The site on this bacterial cupin posed a problem of mixed chemistry. Hydrophobic side chains lay along its strands, bordered by lysines, glutamates and exposed loop backbone, so a binder had to cover a greasy surface while accommodating the polar groups around it. The starting design was a 66-residue helical minibinder.

Target sequence: MQTASFYNDLKFSEESVVITPMLESDFGKEIRIAFKEGQIMKEHKTKFPITVMTLRGSIEFGVGERKVILNEGDVIALEGNVMHELKALAESVVRLSLHKGDSVARVKGVLKL

Starting binder sequence: GLSIEDYLDIEDEEEFRRILEEMKREVRREERRVGRRGSTARLREMRQDLHQARFIYMVNFDAFDQ

Predicted structure:
Amino acid sequence: MQTASFYNDLKFSEESVVITPMLESDFGKEIRIAFKEGQIMKEHKTKFPITVMTLRGSIEFGVGERKVILNEGDVIALEGNVMHELKALAESVVRLSLHKGDSVARVKGVLKL
Amino acid sequence: GLSIEDYLDIEDEEEFRRILEEMKREVRREERRVGRRGSTARLREMRQDLHQARFIYMVNFDAFDQ
Repeated sequence: MQTASFYNDLKFSEESVVITPMLESDFGKEIRIAFKEGQIMKEHKTKFPITVMTLRGSIEFGVGERKVILNEGDVIALEGNVMHELKALAESVVRLSLHKGDSVARVKGVLKL
Repeated sequence: GLSIEDYLDIEDEEEFRRILEEMKREVRREERRVGRRGSTARLREMRQDLHQARFIYMVNFDAFDQ
């Protein structure tokens, strides 16, 4: 059993978003991203499916030309390899969850070579 | 110099790592050029891009230990 608190040692930086790995399990990884108002994570993608939850503040979440506002308590789910971007509309704390699913087990079986 | 757009399609971990090292060198070079009196706008953006590239490396290539 592993635990982490997304509000312990929470720090923000004028220079960049603050990215903190919080915990890793057999099925996923939990990451905290702290944004000052106006900070941006430029368009990118992840190989693994993700969920992104706004724990505090407000995030404009972009997928292509679509924009969605994720207020406190809101969550979005994306499949792997979907390009996305984030902009903080206010000081925000974001939970990013990477989901292994069963892909690690499949990869291990194949890569026994 | 290198920006986030230069590596969005890179799937090879070693190639991505080489790009990270090049981005680090570009930042250090710009830090020396700017010194105490230079503009920080370009340097700030370069540092932000490097910071995000490190995040992308972590989530795509160094996500899970098995």

All structures and binding effects described here were computed, and none was measured. Each trial mutated the working design, the best binder up to that point, and its mutations were carried forward only where stated.

## Trial 1: positions 4, 8 and 48

Mutating isoleucine 4 to serine, leucine 8 to isoleucine and glutamine 48 to serine was predicted to diminish binding. Ile8 still lay against target His44 and Met83, but the short serines gave up packing on target Lys42 and a hydrogen bond to the backbone of target Glu15. Lost reach was a plausible cause, though no mutation was tested alone.

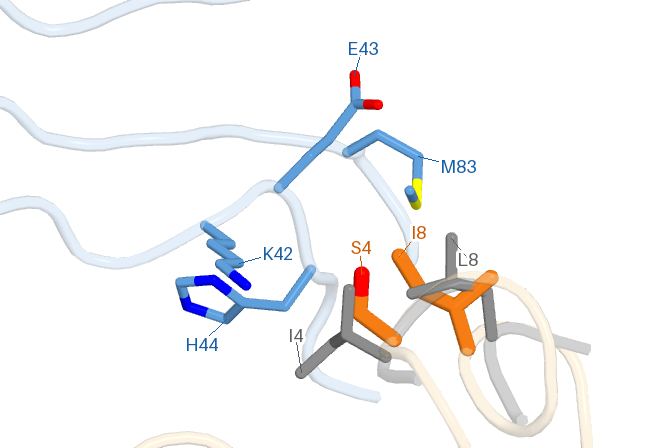
Leucine 8 to isoleucine and isoleucine 4 to serine near target Lys42, His44 and Met83, with old side chains gray, new ones orange and target residues blue. These views use one predicted model apiece and draw its polar contacts as dashes; the text counts only contacts that most of the models share.

## Trial 2: positions 61, 64 and 66

Phenylalanine 61 to tyrosine, phenylalanine 64 to lysine and glutamine 66 to aspartate together diminished predicted binding. The binder's Phe64 had reached from the terminal loop onto a patch including target Lys29, Phe48 and Leu98, whereas lysine found no lasting partner. The other two positions hardly met the target, making the lost ring the likeliest explanation.

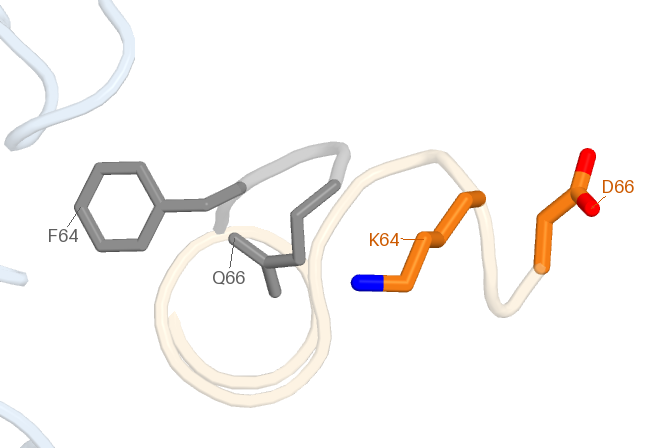
Phenylalanine 64 to lysine and glutamine 66 to aspartate, with the old binder laid onto the new pose.

## Trial 3: positions 55, 59 and 64

Binding was predicted to diminish with phenylalanine 55 to leucine, valine 59 to isoleucine and phenylalanine 64 to lysine. In the binder's third helix, Phe55 had spanned target Ile19, Met41 and Leu96, but the smaller leucine reached only Ile19. Ile59 kept valine's partners, and Lys64 again disengaged. A new salt bridge from binder Asp62 to target Lys100 apparently could not repay the lost aromatic packing.

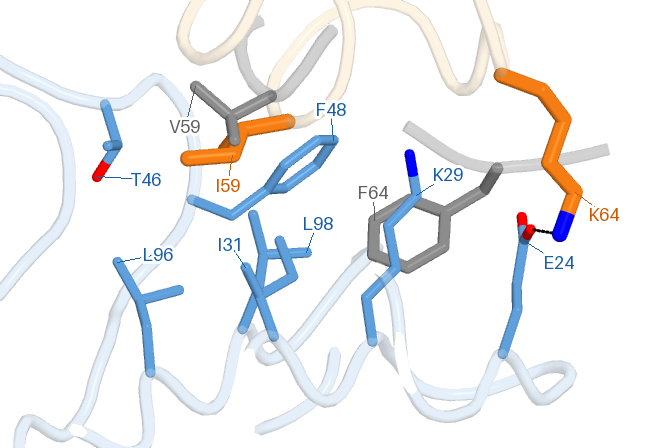
Valine 59 to isoleucine and phenylalanine 64 to lysine, with target Lys29, Thr46, Phe48 and Leu98.

## Trial 4: positions 4, 56 and 66

Isoleucine 4 to valine, isoleucine 56 to arginine and glutamine 66 to arginine were predicted to diminish binding greatly. The binder could no longer be placed reliably, leaving its new contacts unknown. Ile56 had rested on target His44, and a long cation may have been unwelcome beside that lysine-rich loop.

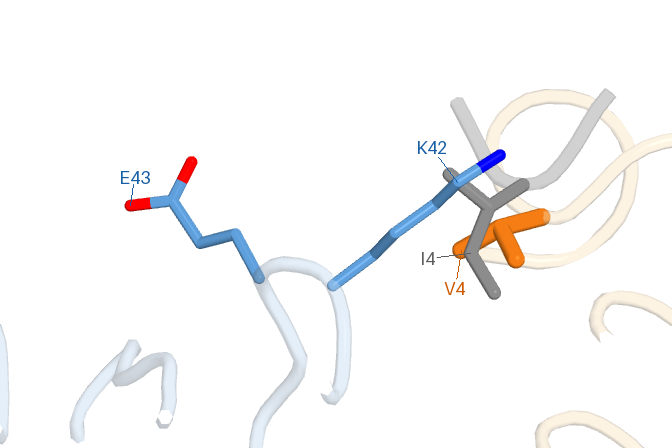
Isoleucine 4 to valine beside target Lys42 and Glu43.

## Trial 5: positions 57 and 58

Changing tyrosine 57 to leucine and methionine 58 to tyrosine was predicted to boost binding. Met58 had covered target Pro21 and Ile31. Tyrosine kept both, extended over target Glu24 and Lys29, and hydrogen-bonded to Glu24. A ring with a polar tip seemed suited to this boundary between greasy and charged surface, while position 57 stayed off the target.

Nearby, binder Asp62 gained salt bridges to target Lys29 and Lys100, and binder Val59 and Phe64 lost packing. Both mutations entered the working design.

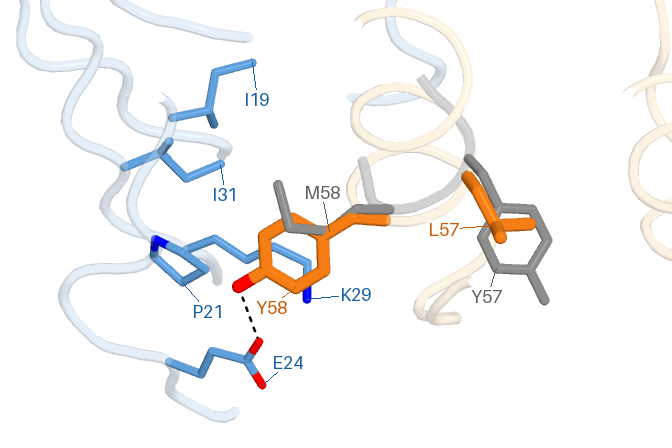
Methionine 58 to tyrosine and tyrosine 57 to leucine, with target Pro21, Glu24, Lys29 and Ile31.

## Trial 6: positions 52, 55 and 61

Predicted binding diminished sharply with glutamine 52 to arginine, phenylalanine 55 to valine and phenylalanine 61 to isoleucine. No trustworthy complex emerged. Gln52 had hydrogen-bonded to target His44 and the backbone of target Lys42, next to the hydrophobic patch under binder Phe55. Disturbing both probably removed the centre of the interface.

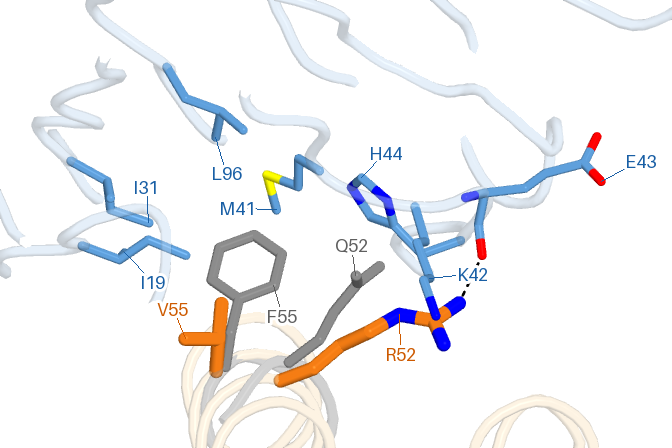
Glutamine 52 to arginine and phenylalanine 55 to valine, with target Ile19, Met41, Lys42 and His44.

## Trial 7: positions 56, 60 and 62

Isoleucine 56 to asparagine, asparagine 60 to glutamine and aspartate 62 to tryptophan greatly diminished modelled binding. The old residues had supplied packing on target His44, hydrogen bonds to the backbone of target Lys45 and Lys47, and salt bridges to target Lys29 and Lys100. With the new binding geometry uncertain, the loss could not be traced to any one of them.

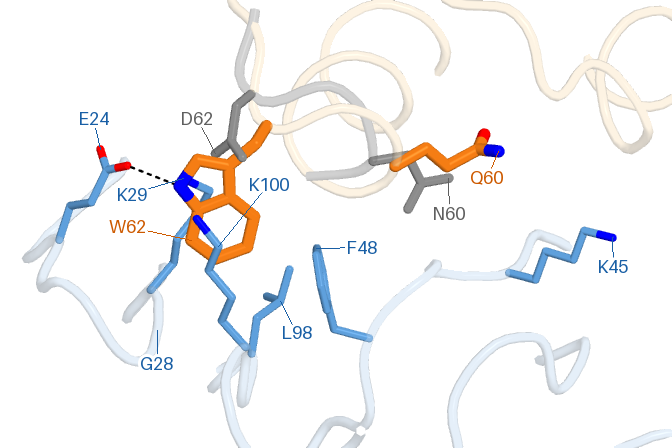
Aspartate 62 to tryptophan and asparagine 60 to glutamine near target Lys29, Lys45 and Lys100.

## Trial 8: positions 3, 58 and 62

The combination of serine 3 to glycine, tyrosine 58 to phenylalanine and aspartate 62 to glycine was predicted to diminish binding. Position 3 lay away from the interface. Phe58 kept most of the ring's packing but lost target Glu24, and Gly62 had no charge to offer target Lys29 and Lys100. Either loss could have mattered, as could the added flexibility of glycine.

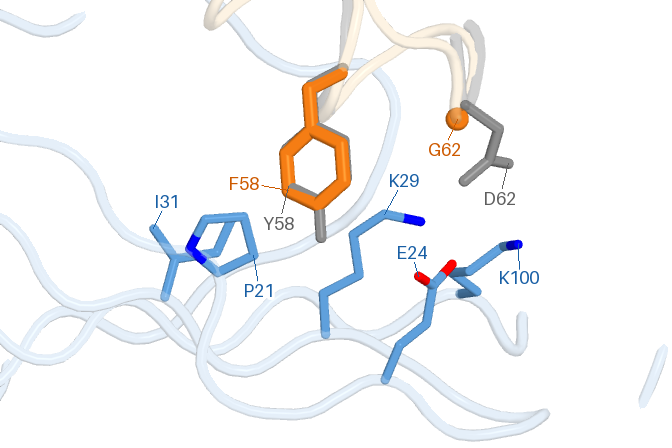
Tyrosine 58 to phenylalanine and aspartate 62 to glycine, with target Glu24, Lys29 and Lys100.

## Trial 9: positions 49, 58 and 61

With aspartate 49 to glutamate, tyrosine 58 to asparagine and phenylalanine 61 to tryptophan, computed binding diminished steeply. Glu49 preserved the salt bridge to target Lys42, and Trp61 only grazed target Lys47. Asn58 left target Pro21, Glu24 and Ile31 behind, suggesting that a small amide could not replace the ring.

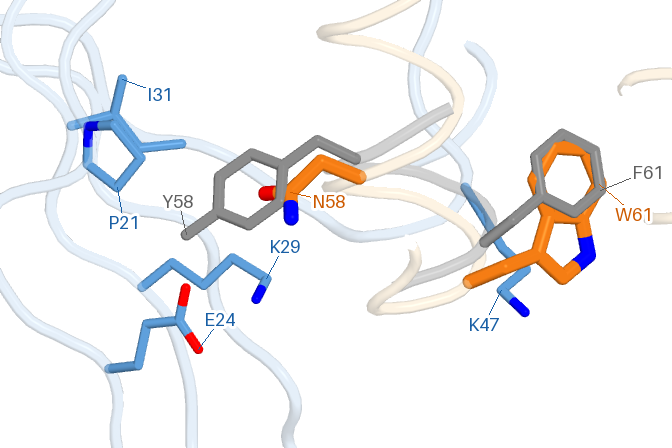
Tyrosine 58 to asparagine and phenylalanine 61 to tryptophan, with target Pro21, Glu24, Ile31 and Lys47.

## Trial 10: positions 42, 51 and 58

Arginine 42 to glutamate, histidine 51 to asparagine and tyrosine 58 to phenylalanine left predicted binding essentially unchanged. Binder position 42 had no stable partner. Asn51 kept histidine's hydrogen bond to the backbone of target Val17 and added one to target Ser16. Phe58 retained all of tyrosine's packing, which hinted that the ring mattered more than its hydroxyl. The working design stayed as it was.

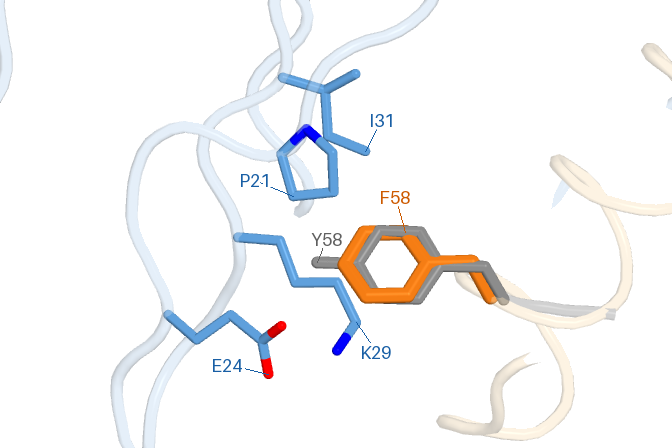
Tyrosine 58 to phenylalanine among target Pro21, Glu24, Lys29 and Ile31.

## Trial 11: positions 52 and 60

Mutating glutamine 52 to tyrosine and asparagine 60 to glutamine was predicted to diminish binding severely. Tyr52 still hydrogen-bonded to the target loop but no longer covered target Met41. Gln60, one methylene longer than asparagine, lost the backbone hydrogen bonds to target Lys45 and Lys47. Bonds to backbone need precise geometry, so side-chain length may have been decisive.

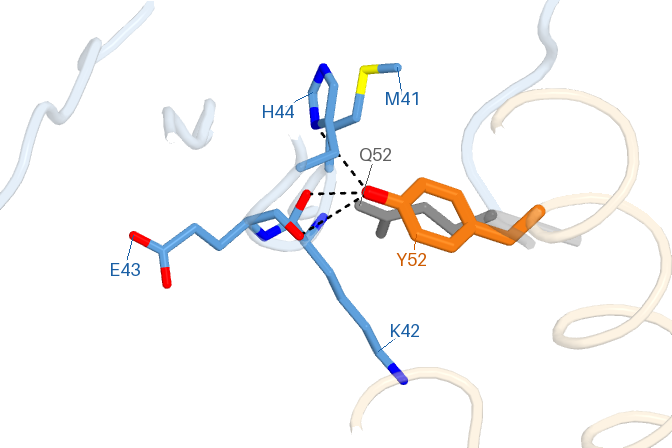
Glutamine 52 to tyrosine beside target Met41, Lys42, Glu43 and His44.

## Trial 12: positions 9 and 58

Aspartate 9 to histidine and tyrosine 58 to lysine strongly diminished predicted binding. The first removed a salt bridge from a binder loop to target Lys45. The second exchanged a broadly packed ring for a flexible cation that merely brushed target Lys29, whose like charge may have repelled it.

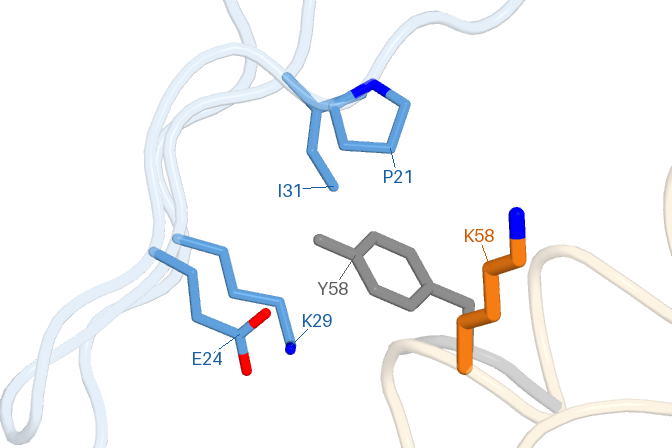
Tyrosine 58 to lysine, with target Pro21, Glu24, Lys29 and Ile31.

## Trial 13: positions 48, 51 and 64

A boost in binding was predicted for glutamine 48 to arginine, histidine 51 to asparagine and phenylalanine 64 to arginine. Arg48 kept the hydrogen bond to the backbone of target Glu15 and lay along target Glu15 and Ser16, while Asn51 held the backbone of target Val17. Binder Arg47 took over from Arg44 in pairing with that glutamate.

Phe64 had by now lost steady contact, and its replacement settled on target Pro21 and formed a salt bridge with target Glu24. Arginine plausibly suited both acidic ends of the site. All three mutations joined the working design.

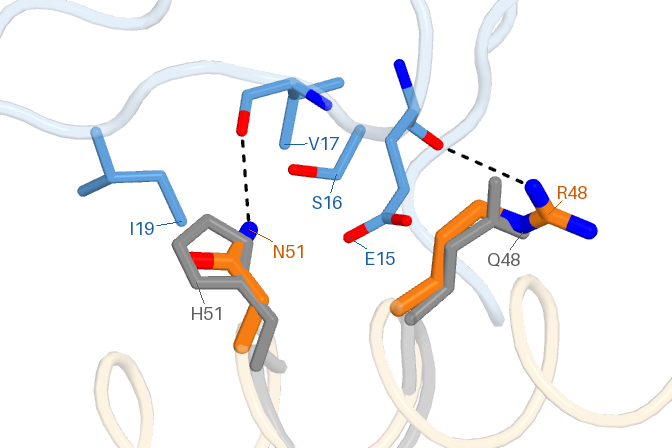
Histidine 51 to asparagine and glutamine 48 to arginine near target Glu15, Ser16 and Val17.

## Trial 14: positions 4 and 11

Predicted binding held about level after isoleucine 4 to valine and glutamate 11 to aspartate. Val4 still rested on target Lys42, and Asp11 scarcely reached target Lys47. Neither was kept, but the tolerance for valine pointed to the arginines as the likelier trouble in trial 4.

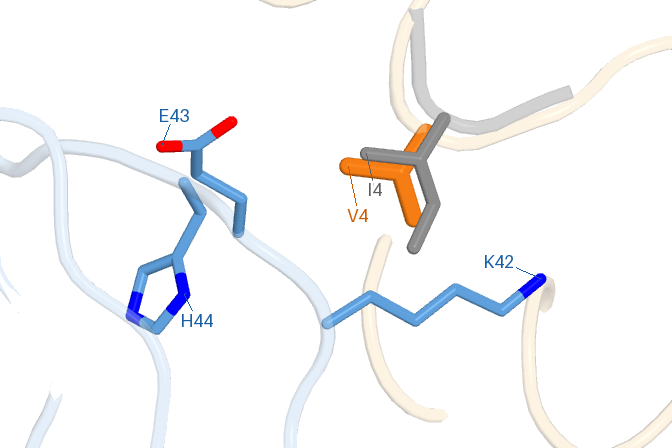
Isoleucine 4 to valine, with target Lys42, Glu43 and His44.

## Trial 15: positions 47 and 58

Arginine 47 to phenylalanine with tyrosine 58 to lysine was predicted to diminish binding greatly. Phe47 touched target Glu15 but could not pair with its charge. Lys58 retained only target Pro21 among tyrosine's partners, again consistent with a need for a ring there.

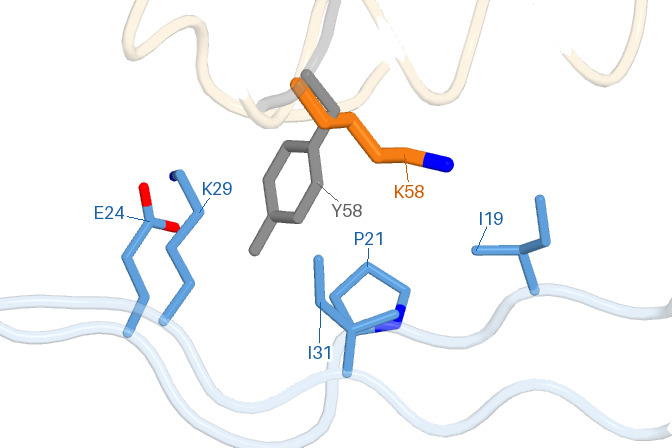
Tyrosine 58 to lysine near target Ile19, Pro21, Glu24, Lys29 and Ile31.

## Trial 16: positions 7, 22 and 56

Together, tyrosine 7 to phenylalanine, glutamate 22 to glutamine and isoleucine 56 to methionine boosted predicted binding. The contacts did not explain why: positions 7 and 22 stayed clear of the target, and Met56 lay on target His44 as isoleucine had. Flexible methionine may have fitted that ring better, or the other mutations may have helped the fold. The working design took all three.

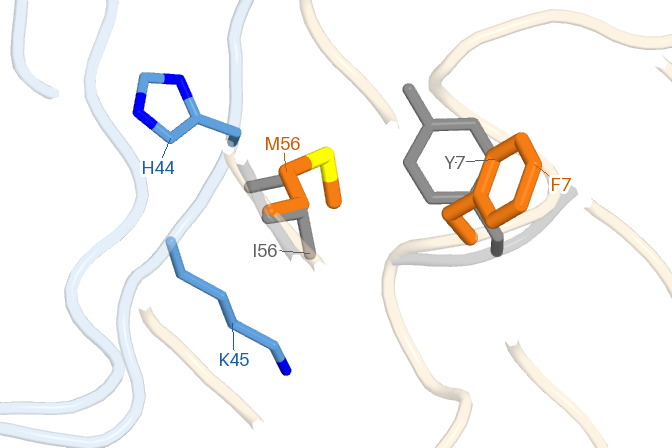
Isoleucine 56 to methionine and tyrosine 7 to phenylalanine, with target His44 and Lys45.

## Trial 17: positions 40, 49 and 59

Binding was expected to diminish with threonine 40 to serine, aspartate 49 to alanine and valine 59 to isoleucine. Position 40 remained outside the interface. Ile59 packed more fully than valine, on target Ile31, Thr46, Leu96 and Leu98, but Ala49 forfeited the salt bridge to target Lys42, and binder Phe55 and Arg64 lost some packing. The extra hydrophobic contact apparently did not compensate.

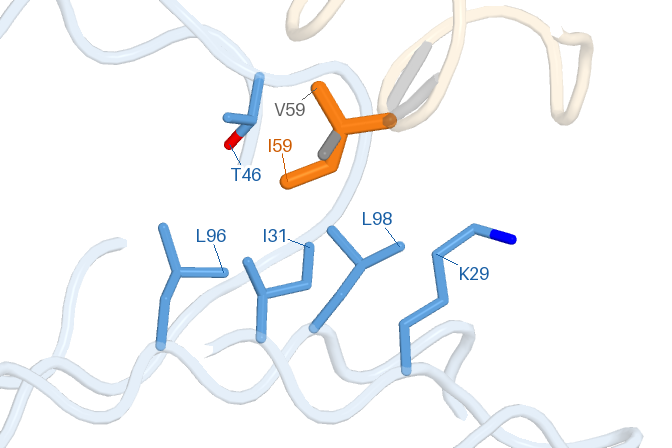
Valine 59 to isoleucine among target Ile31, Thr46, Leu96 and Leu98.

## Trial 18: positions 45, 48 and 58

Glutamate 45 to valine, arginine 48 to histidine and tyrosine 58 to serine diminished computed binding drastically. The complex was too uncertain to interpret. Valine could not reproduce the salt bridge to target Lys42, histidine had less reach toward target Glu15, and serine lacked the ring, so several losses probably added up.

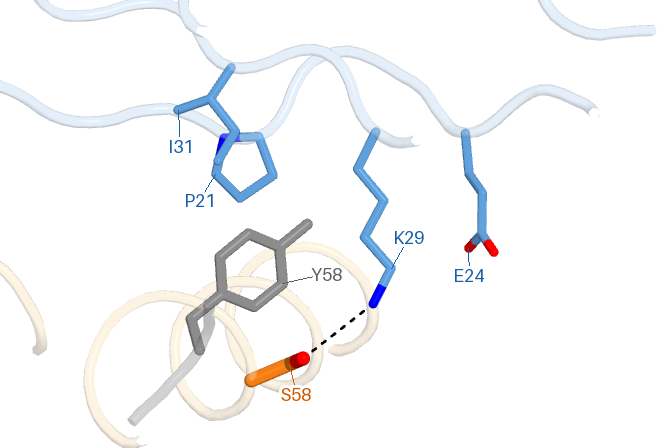
Tyrosine 58 to serine, with target Pro21, Glu24, Lys29 and Ile31.

## Trial 19: positions 8, 51 and 52

Modelled binding was much diminished by leucine 8 to valine, asparagine 51 to alanine and glutamine 52 to tryptophan. Val8 fell short of target His44 and Met83, and Ala51 lost the bond to target Val17. Trp52 lay on target Met41 and His44 without glutamine's hydrogen bonds, suggesting that bulk was a poor substitute for them.

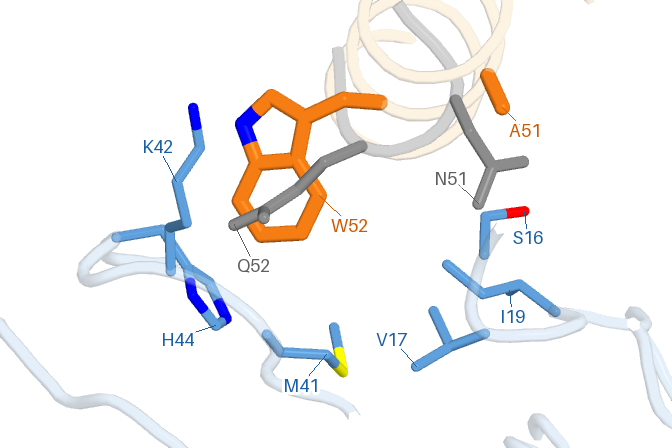
Glutamine 52 to tryptophan and asparagine 51 to alanine near target Val17, Met41, Lys42 and His44.

## The resulting design

The best design came from trial 16 and carried the mutations of trials 5, 13 and 16. It was predicted to bind far better than the start, with a confidently modelled interface.

Final binder sequence: GLSIEDFLDIEDEEEFRRILEQMKREVRREERRVGRRGSTARLREMRRDLNQARFMLYVNFDARDQ

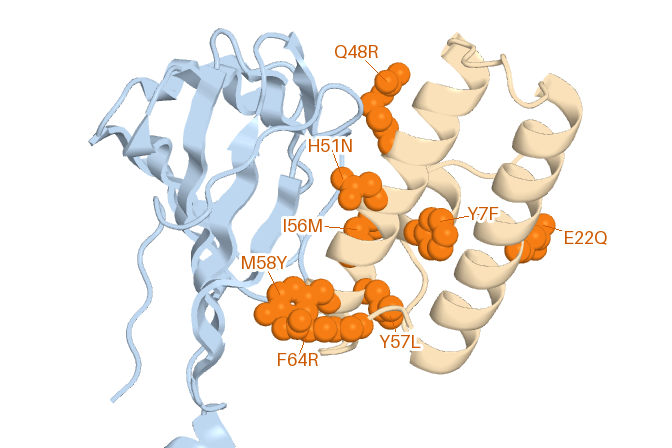
The final complex, with the target pale blue, the binder pale orange and side chains that differ from the start as orange spheres.

## What this target wanted

The predictions favored an interface carried by the binder's third helix. Phe55 covered target Ile19, Met41 and Leu96, an aromatic ring at position 58 covered target Pro21 and Ile31, and Met56 joined Leu8 from the first helix against target His44. The amides Asn51, Gln52 and Asn60 bonded to exposed target backbone.

Around the rim, the predictions favored complementary charge: acids at binder positions 9, 45, 49 and 62 for the target's lysines, and arginines at 47, 48 and 64 near target Glu15 and Glu24. They disfavored small polar residues or lysine at 58, smaller side chains at 55, larger ones at 52 or 60, arginine or asparagine at 56, lysine at 64, and removal of the rim's salt bridges. Because mutations always came in groups, each of these preferences remained an inference.